Q: How does a small protein grip a helical surface where greasy side chains lie among charged ones?

A: It has to cover nonpolar patches without stranding charges away from water. The target here is a winged helix DNA-binding protein, possibly a single domain, from Methanomassiliicoccaceae archaeon DOK. Nothing is measured in a lab: every structure and outcome is a computed prediction.

Q: The target sequence is: MSKTRIGDVLESANSVDILFYIHNHPGCRKSDIYQNVTRNAHTKEKIECLGKEGLIDMEQTSRPNAILLSLSEKGRTLTDLLLEAERILTQTHESE

The starting minibinder, the first incumbent, is: SDEEEEAEEASFTYRKLLRALSKYLLKALRESLKRFSDSSIDKFVKKNGKGLSDEEYKELLRKAKRLKRIIKKIFKVLKQN

Computed backbone of the complex, before any changes:
């Protein structure tokens, strides 16, 4: 059931929340997503889909053995648009 | 005084309507980007534009235009690879 197509991002719950978390915590660990955003069984698939769609960068480390997440250039562009939409929706815009 | 109180009441009502819009559209955005759409924004503006002052209605339309432009850009980014 692992999906890599752009349509999966559009239909996947929590993908926006994952992008927002990484935006706010660049270089966070993959495990931080499970602890702070979502623990559901599809989280691994969502992170993999975001990586395959070129939205996040994943770096494997050793000592500790971890996967670090950051937004790619494409991912930053998308996340900035999503944040702009959220600001308009939550009245964080100065015109208010 | 009375002028200030009336302005605050109008602003409070407008903000309450914008919060209802944001709650509805924010849920659509977080659940599925496909459901965050021009028609959802149009539906909300049509339903909740009644009773607003001309200035408040213009601001609602301005926000709606901005959101529609953002939606277009989002789908353009998602279609690129």
């Amino acid at each position: 059931m692992s999906k890599t197509r752009i349509g999966d991002v559009l239909e996947s719950a929590n993908s926006v929340d994952i992008l927002f978390y990484i935006h706010n915590h660049p270089g966070c660990r993959k495990s931080d997503i499970y602890q702070n955003v979502t623990r559901n069984a599809h989280t691994k698939e969502k992170i993999e889909c975001l990586g395959k769609e070129g939205l996040i960068d994943m770096e494997q480390t050793s000592r500790p053995n971890a996967i670090l997440l950051s937004l790619s250039e494409k991912g930053r562009t998308l996340t900035d648009l999503l944040l702009e939409a959220e600001r308009i929706l939550t009245q964080t815009h100065e015109s208010e | 005084s009375d002028e200030e109180e009336e302005a605050e009441e109008a602003s409070f009502t407008y903000r309450k309507l914008l919060r209802a819009l944001s709650k509805y559209l924010l849920k659509a955005l977080r659940e599925s980007l496909k459901r965050f759409s021009d028609s959802s924004i149009d539906k909300f503006v049509k339903k909740n534009g009644k009773g607003l002052s001309d200035e408040e209605y213009k601001e609602l339309l301005r926000k709606a235009k901005r959101l529609k432009r953002i939606i277009k850009k989002i789908f353009k980014v998602l279609k690129q690879n």

Each variant changes the incumbent, the best binder so far. Take Leu33→Ala, in a binder loop. The leucine contacts target Leu10 and Val16, with a backbone hydrogen bond to Leu10. True or false: variant and incumbent are predicted to bind about equally?

A: True. Ala33 has no lasting contact, but the binder shifts and gains others, including Leu18 against target Leu89, which may compensate.

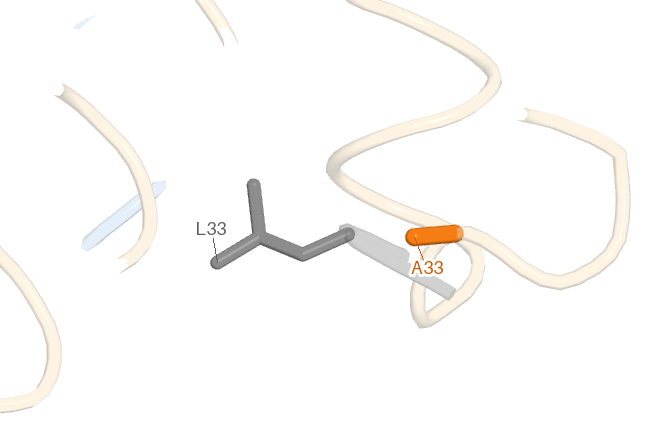
Leu33→Ala, with the old binder overlaid on the new pose and no target residue near enough to draw; close-ups show old side chains gray, new ones orange and target residues blue. In every panel, a dashed line is a polar contact in that particular model; the discussion ignores those that don't recur across predictions.

Q: Ile70, in the binder's third helix, rests on target Leu81, Glu84 and Ala85. Is Ile70→His good or bad for predicted binding?

A: Very bad. No reliable binding arrangement emerges. A polar ring probably suits this largely nonpolar patch poorly.

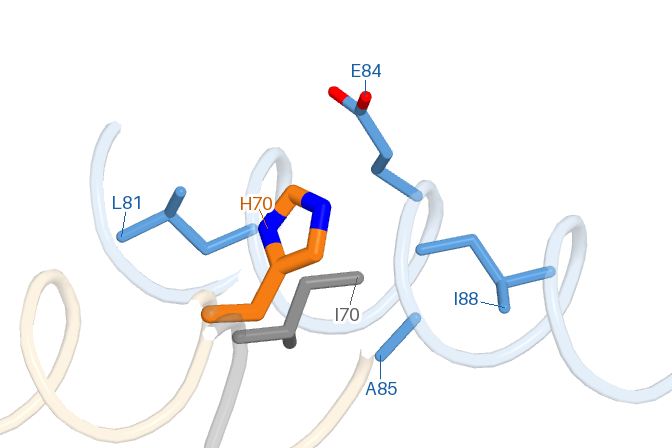
Ile70→His with target Leu81, Glu84, Ala85 and Ile88.

Q: Lys73, one turn along, leans on target Leu81. Would Lys73→Met be a predicted gain or loss?

A: Neither. Methionine keeps that contact, suggesting that the carbon chain matters more than the charge.

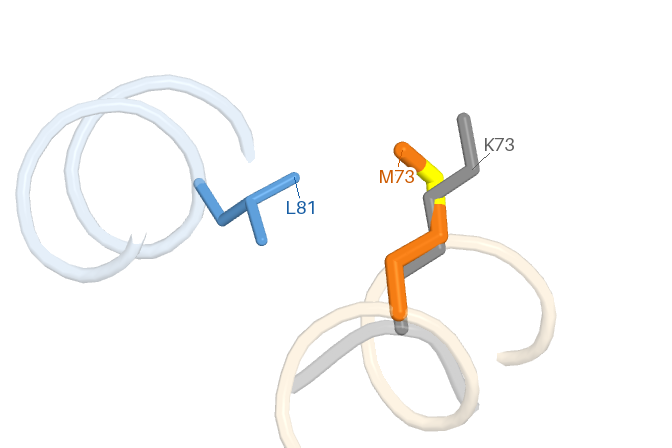
Lys73→Met with target Leu81.

Q: Loop residue Lys34 forms a salt bridge with target Glu11. Is it true that Lys34→Ile leaves predicted binding about the same?

A: It is. The bridge disappears and the binder moves, so this ion pair seems dispensable.

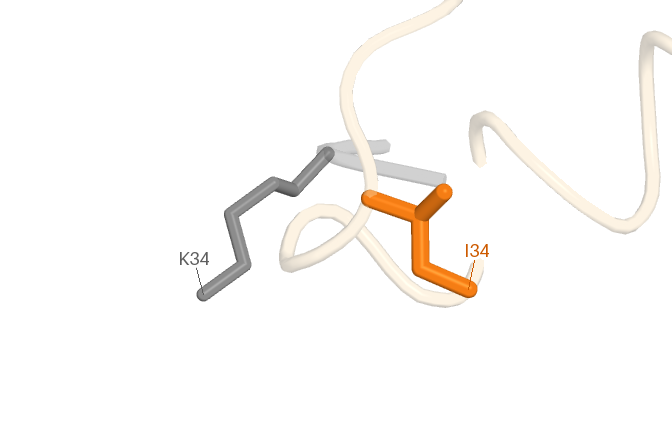
Lys34→Ile, old binder overlaid on the new pose, with no target residue in drawing range.

Q: Now Lys34→Glu reverses that charge, alongside Phe36→Leu, where the loop's ring meets target Ala85 and Leu89. Good or bad?

A: Neither, by prediction. Both positions lose their steady contacts, while the repositioned binder brings Arg30 against target Gly7. The loop appears to contribute little grip.

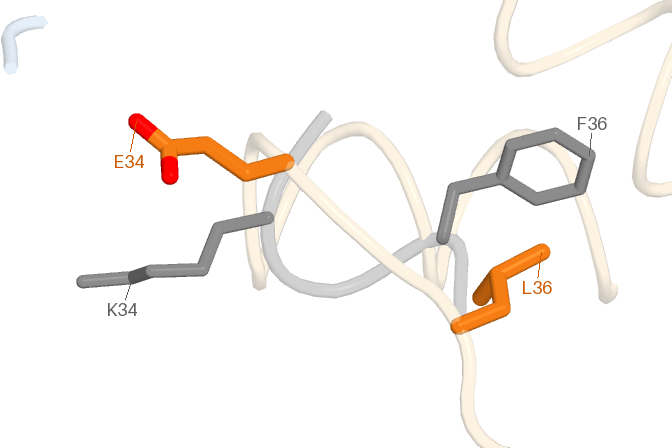
Lys34→Glu and Phe36→Leu, old binder overlaid on the new pose, with no target residue nearby.

Q: Glu59, in the third helix, has no stable target partner. Is Glu59→Arg a gain or a loss?

A: Neither is predicted. Arginine only grazes target Thr92 and His93, probably too lightly to matter.

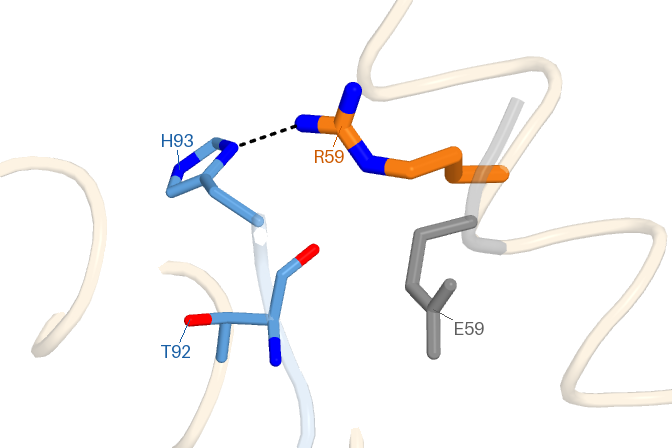
Glu59→Arg, old binder overlaid on the new pose, with target Thr92 and His93.

Q: Next come Ser32→Tyr, Ile70→Leu and Val77→Ile together. Ser32, in the first helix, hydrogen-bonds to target Leu10's backbone, Ile70 covers target Leu81, Glu84 and Ala85, and Val77 meets target Lys74 and Leu78. About equal to the incumbent, true or false?

A: False; predicted binding is worse. In a shifted pose, Tyr32 loses the hydrogen bond and Leu70 loses target Leu81, though Ile77 adds target Thr77. Either loss could matter.

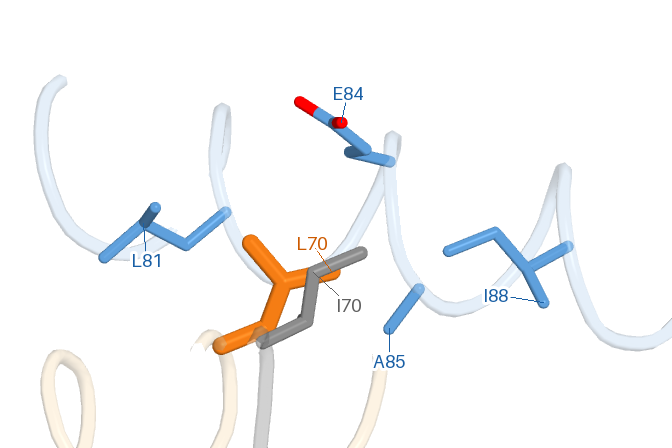
Ile70→Leu with target Leu81, Glu84, Ala85 and Ile88.

Q: Leu26, in the first helix, lies against target Glu86 and Leu89. Is Leu26→His good or bad?

A: Neither, as modelled. Histidine stays on Leu89 and hydrogen-bonds to Glu86, while a shift separates binder Leu78 from target Ile6. Having a polar partner may make the ring tolerable.

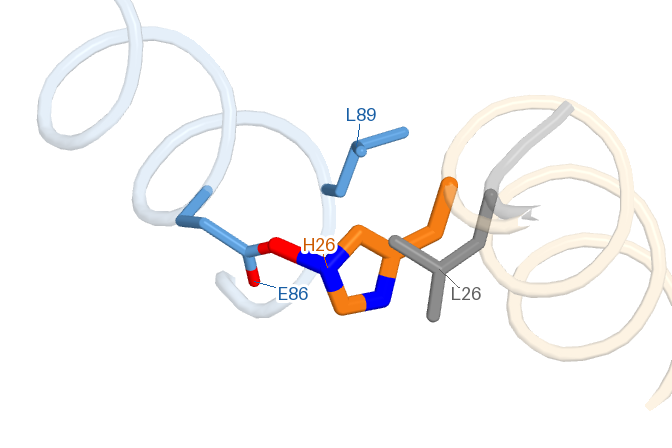
Leu26→His, old binder overlaid on the new pose, with target Glu86 and Leu89.

Q: Consider Ser11→Arg with Ser22→Ala, both in the first helix. Ser11 has no steady target contact; Ser22 touches target Leu89 and hydrogen-bonds to its backbone. Gain or loss?

A: A predicted gain, and the pair becomes the incumbent. Arg11 finds no partner, but the binder resettles with Ala22 on target Val9, Leu18 on target Leu89, Arg30 paired with target Glu11, and Glu59 hydrogen-bonded to target His93. Alanine favors helices and may suit Val9, though neither change is tested alone.

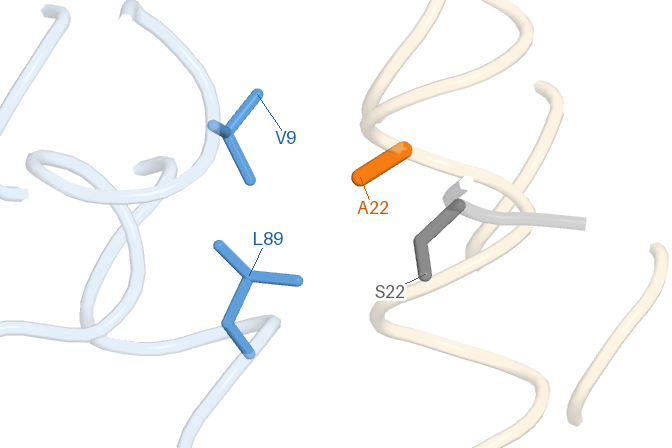
Ser22→Ala, old binder overlaid on the new pose, with target Val9 and Leu89.

Q: Leu18→Gly removes the first-helix side chain now resting on target Leu89. True or false: predicted binding holds level?

A: False; it falls. Glycine scarcely reaches Leu89, and Glu59 loses its hydrogen bond to target His93, despite new contacts elsewhere. Lost nonpolar cover and a floppier helix are plausible causes.

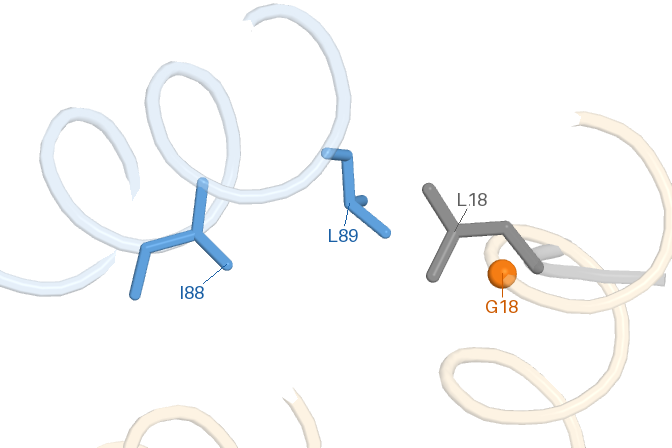
Leu18→Gly with target Ile88 and Leu89.

Q: Arg62→Lys, Lys63→Arg and Val77→Phe all fall in the third helix. Arg62 has no steady contact, Lys63 touches target Ile88 and hydrogen-bonds to target Gln91's backbone, and Val77 touches target Lys74. Good or bad?

A: Bad for predicted binding. Arg63 bonds to both the Ile88 and Gln91 backbones, and Phe77 adds target Thr77 and Leu78. But the binder shifts, breaking hydrogen bonds from Glu59 to target His93 and from Gln80 to target Lys74. The added bulk may disturb its seating.

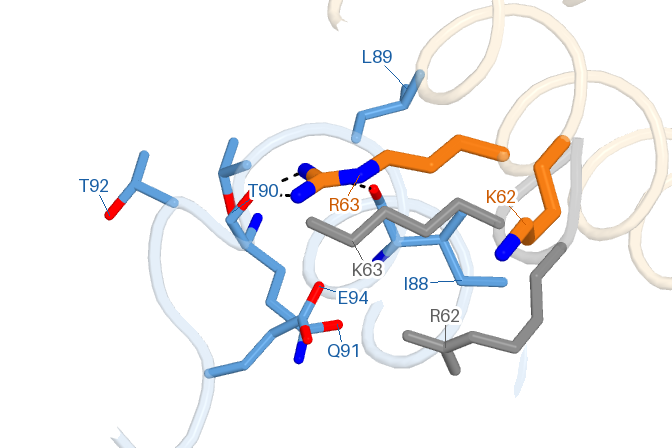
Lys63→Arg and Arg62→Lys with target Ile88, Leu89, Thr90, Gln91, Thr92 and Glu94.

Q: Would Leu18→Tyr, replacing the leucine on target Leu89, be a gain or a loss?

A: A predicted loss. Tyrosine still touches Leu89, so contacts alone don't explain it. With glycine also worse, leucine's size and shape seem to fit best.

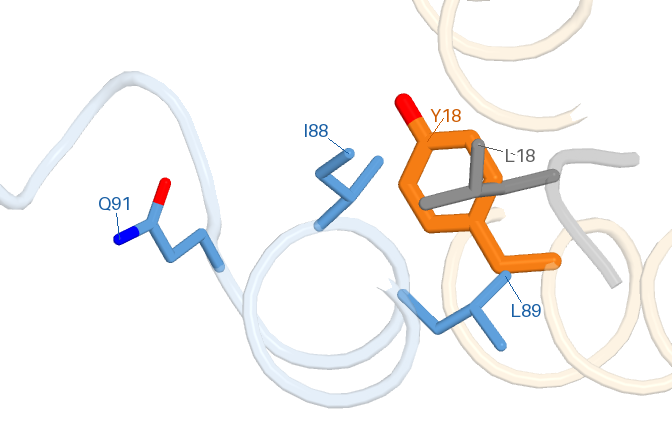
Leu18→Tyr with target Ile88, Leu89 and Gln91.

Q: Take Glu56→Leu, Arg62→His and Leu78→Glu, along the third helix. Glu56 lies against target His93, Arg62 has no partner, and binder Leu78 brushes target Glu53, Leu55, Lys74 and Leu78. True or false: about equal?

A: False; predicted binding is far worse. Leu56 leaves His93, Glu78 only skims Lys74, and the shifted binder loses hydrogen bonds from Lys63 and Gln80. An acid near the target's leucines and Glu53 may be costly, but it isn't tested alone.

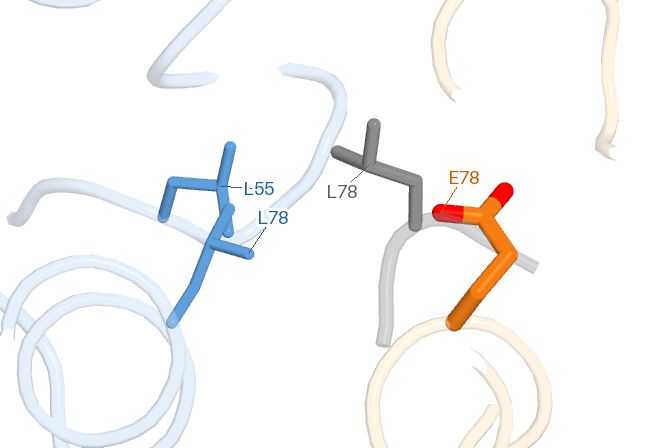
Leu78→Glu with target Leu55 and Leu78.

Q: Arg19, in the first helix, presses against target Arg5, a like charge. Is Arg19→Lys good or bad?

A: Neither, in the prediction. Lysine forms a salt bridge with target Asp8, yet the incumbent stays. Surrounding water may blunt both attraction and repulsion here.

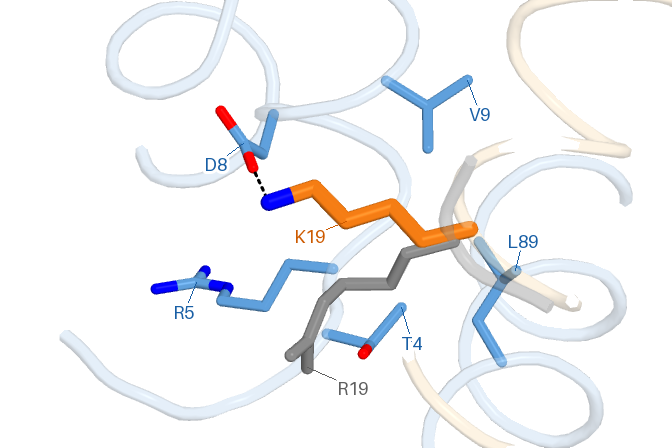
Arg19→Lys with target Thr4, Arg5, Asp8, Val9 and Leu89.

Q: What about Lys23→Arg, Leu33→Gly and Arg35→Lys? Lys23, in the first helix, grazes target Asp8 and Val9, while the two loop residues have no steady contacts in the incumbent. Gain or loss?

A: A predicted gain, and all three carry forward. Their contacts hardly differ, and Arg30 loses its salt bridge to target Glu11, so the interface offers no clear explanation. Glycine might let the loop turn more easily.

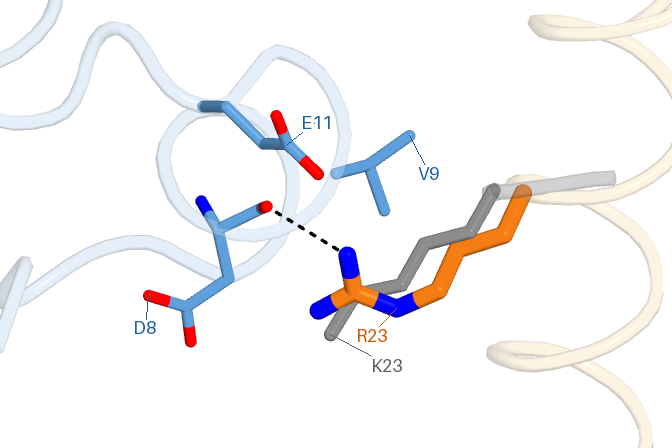
Lys23→Arg with target Asp8, Val9 and Glu11.

Q: Now Arg30→Leu, Ile70→Phe and Ile74→Pro. Arg30 brushes target Leu10, Ile70 sits on target Leu81, Glu84 and Ala85, and Ile74 on target Leu78 and Leu81. Is predicted binding about equal, true or false?

A: False; it is far worse, with no trustworthy pose. Proline probably disrupts the third helix and phenylalanine may crowd the patch, though their effects can't be separated.

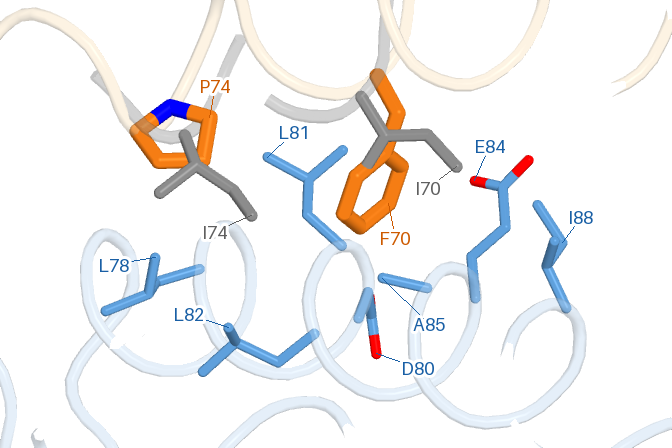
Ile70→Phe and Ile74→Pro, laid onto the earlier design's pose, with target Leu78, Leu81, Leu82, Glu84, Ala85 and Ile88.

Q: Arg23 lightly touches target Asp8 and Val9, and third-helix Leu67 covers target Ala85, Ile88 and Leu89. Is Arg23→Ser with Leu67→Ile good or bad?

A: Bad, as computed. Ile67 keeps the same partners, but Ser23 has none and Ala22 slips off target Val9. A loosened first helix could be responsible, as could isoleucine's different branching.

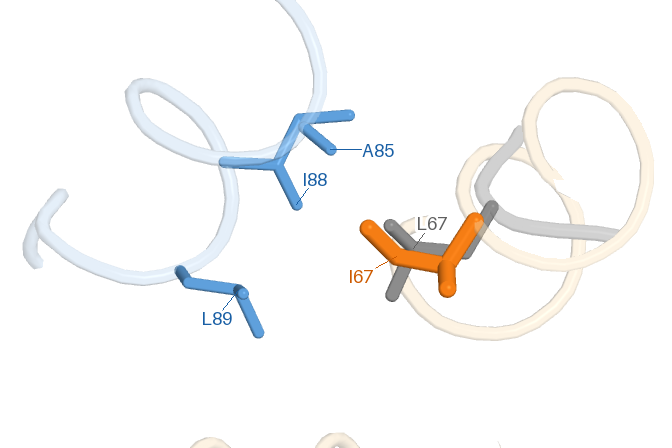
Leu67→Ile with target Ala85, Ile88 and Leu89.

Q: Consider Arg19→Thr, Leu26→Lys and Glu59→Met. Arg19 sits near target Arg5, Leu26 now rests on target Val9 and Leu10, and Glu59 hydrogen-bonds to target His93 and Glu94's backbone. Gain or loss?

A: A predicted loss. Thr19 hydrogen-bonds to Arg5, but Lys26 trades Leu10 for target Glu11, Met59 merely brushes Glu94, and Ala22 leaves Val9. Lost packing and hydrogen bonds may outweigh the eased repulsion.

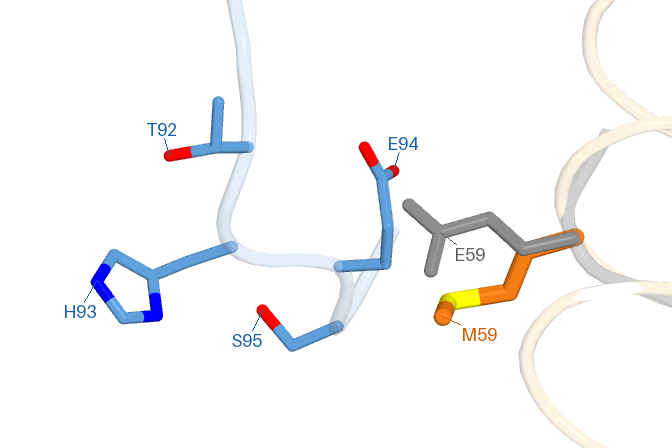
Glu59→Met with target Thr92, His93, Glu94 and Ser95.

Q: Leu26→Val shortens the side chain on target Val9 and Leu10. True or false: it and the incumbent bind about equally?

A: False; the variant is predicted to bind better and takes over. Valine keeps both contacts, and Arg30 gains a hydrogen bond to target Leu10's backbone. The smaller side chain may let the helix settle closer.

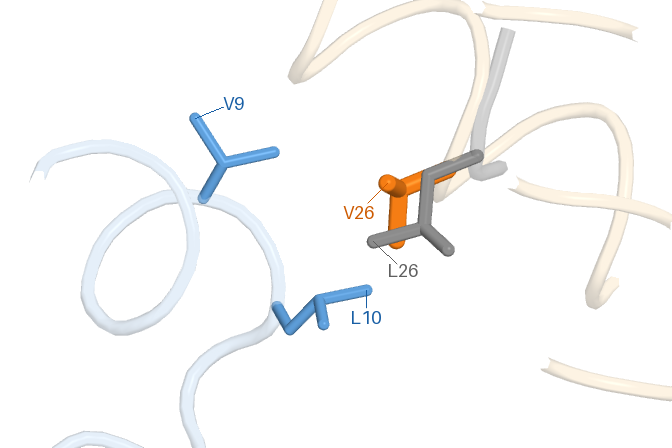
Leu26→Val with target Val9 and Leu10.

Q: Which design is best overall?

A: That variant, carrying Ser11→Arg, Ser22→Ala, Lys23→Arg, Leu26→Val, Leu33→Gly and Arg35→Lys. It has a confidently modelled interface and far better predicted binding than the start.

Its sequence is: SDEEEEAEEARFTYRKLLRALARYLVKALRESGKKFSDSSIDKFVKKNGKGLSDEEYKELLRKAKRLKRIIKKIFKVLKQN

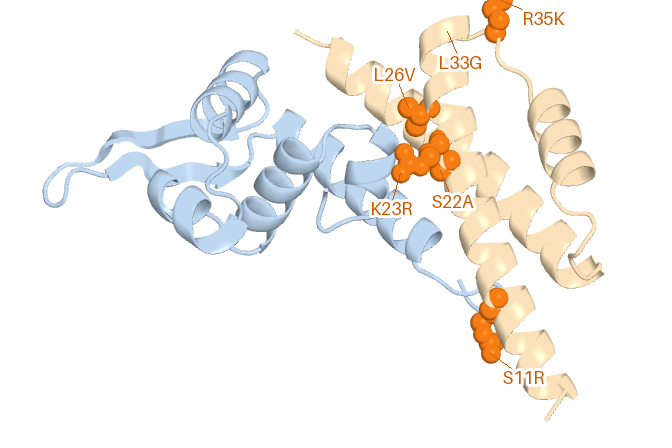
The final complex, target pale blue and binder pale orange, with side chains that differ from the start as orange spheres.

Q: What does this target want from a binder?

A: The predictions favor close-fitting aliphatic side chains on two helices. Binder Leu67, Ile70, Ile74 and Leu78 cover the stripe running through target Leu78, Leu81, Ala85, Ile88 and Leu89. From the first helix, Leu18 covers target Leu89, while small Ala22 and Val26 meet target Val9, with Val26 also on Leu10. Around the edges, Glu56 and Glu59 meet target His93, and Arg30 and Gln80 supply hydrogen bonds, though extra salt bridges bring no evident benefit and the loop tolerates several changes.

They disfavor histidine at binder position 70 and glycine or tyrosine at 18. On weaker evidence from combined changes, they also argue against phenylalanine at 70 or 77, proline at 74, and a charge at 26 or 78.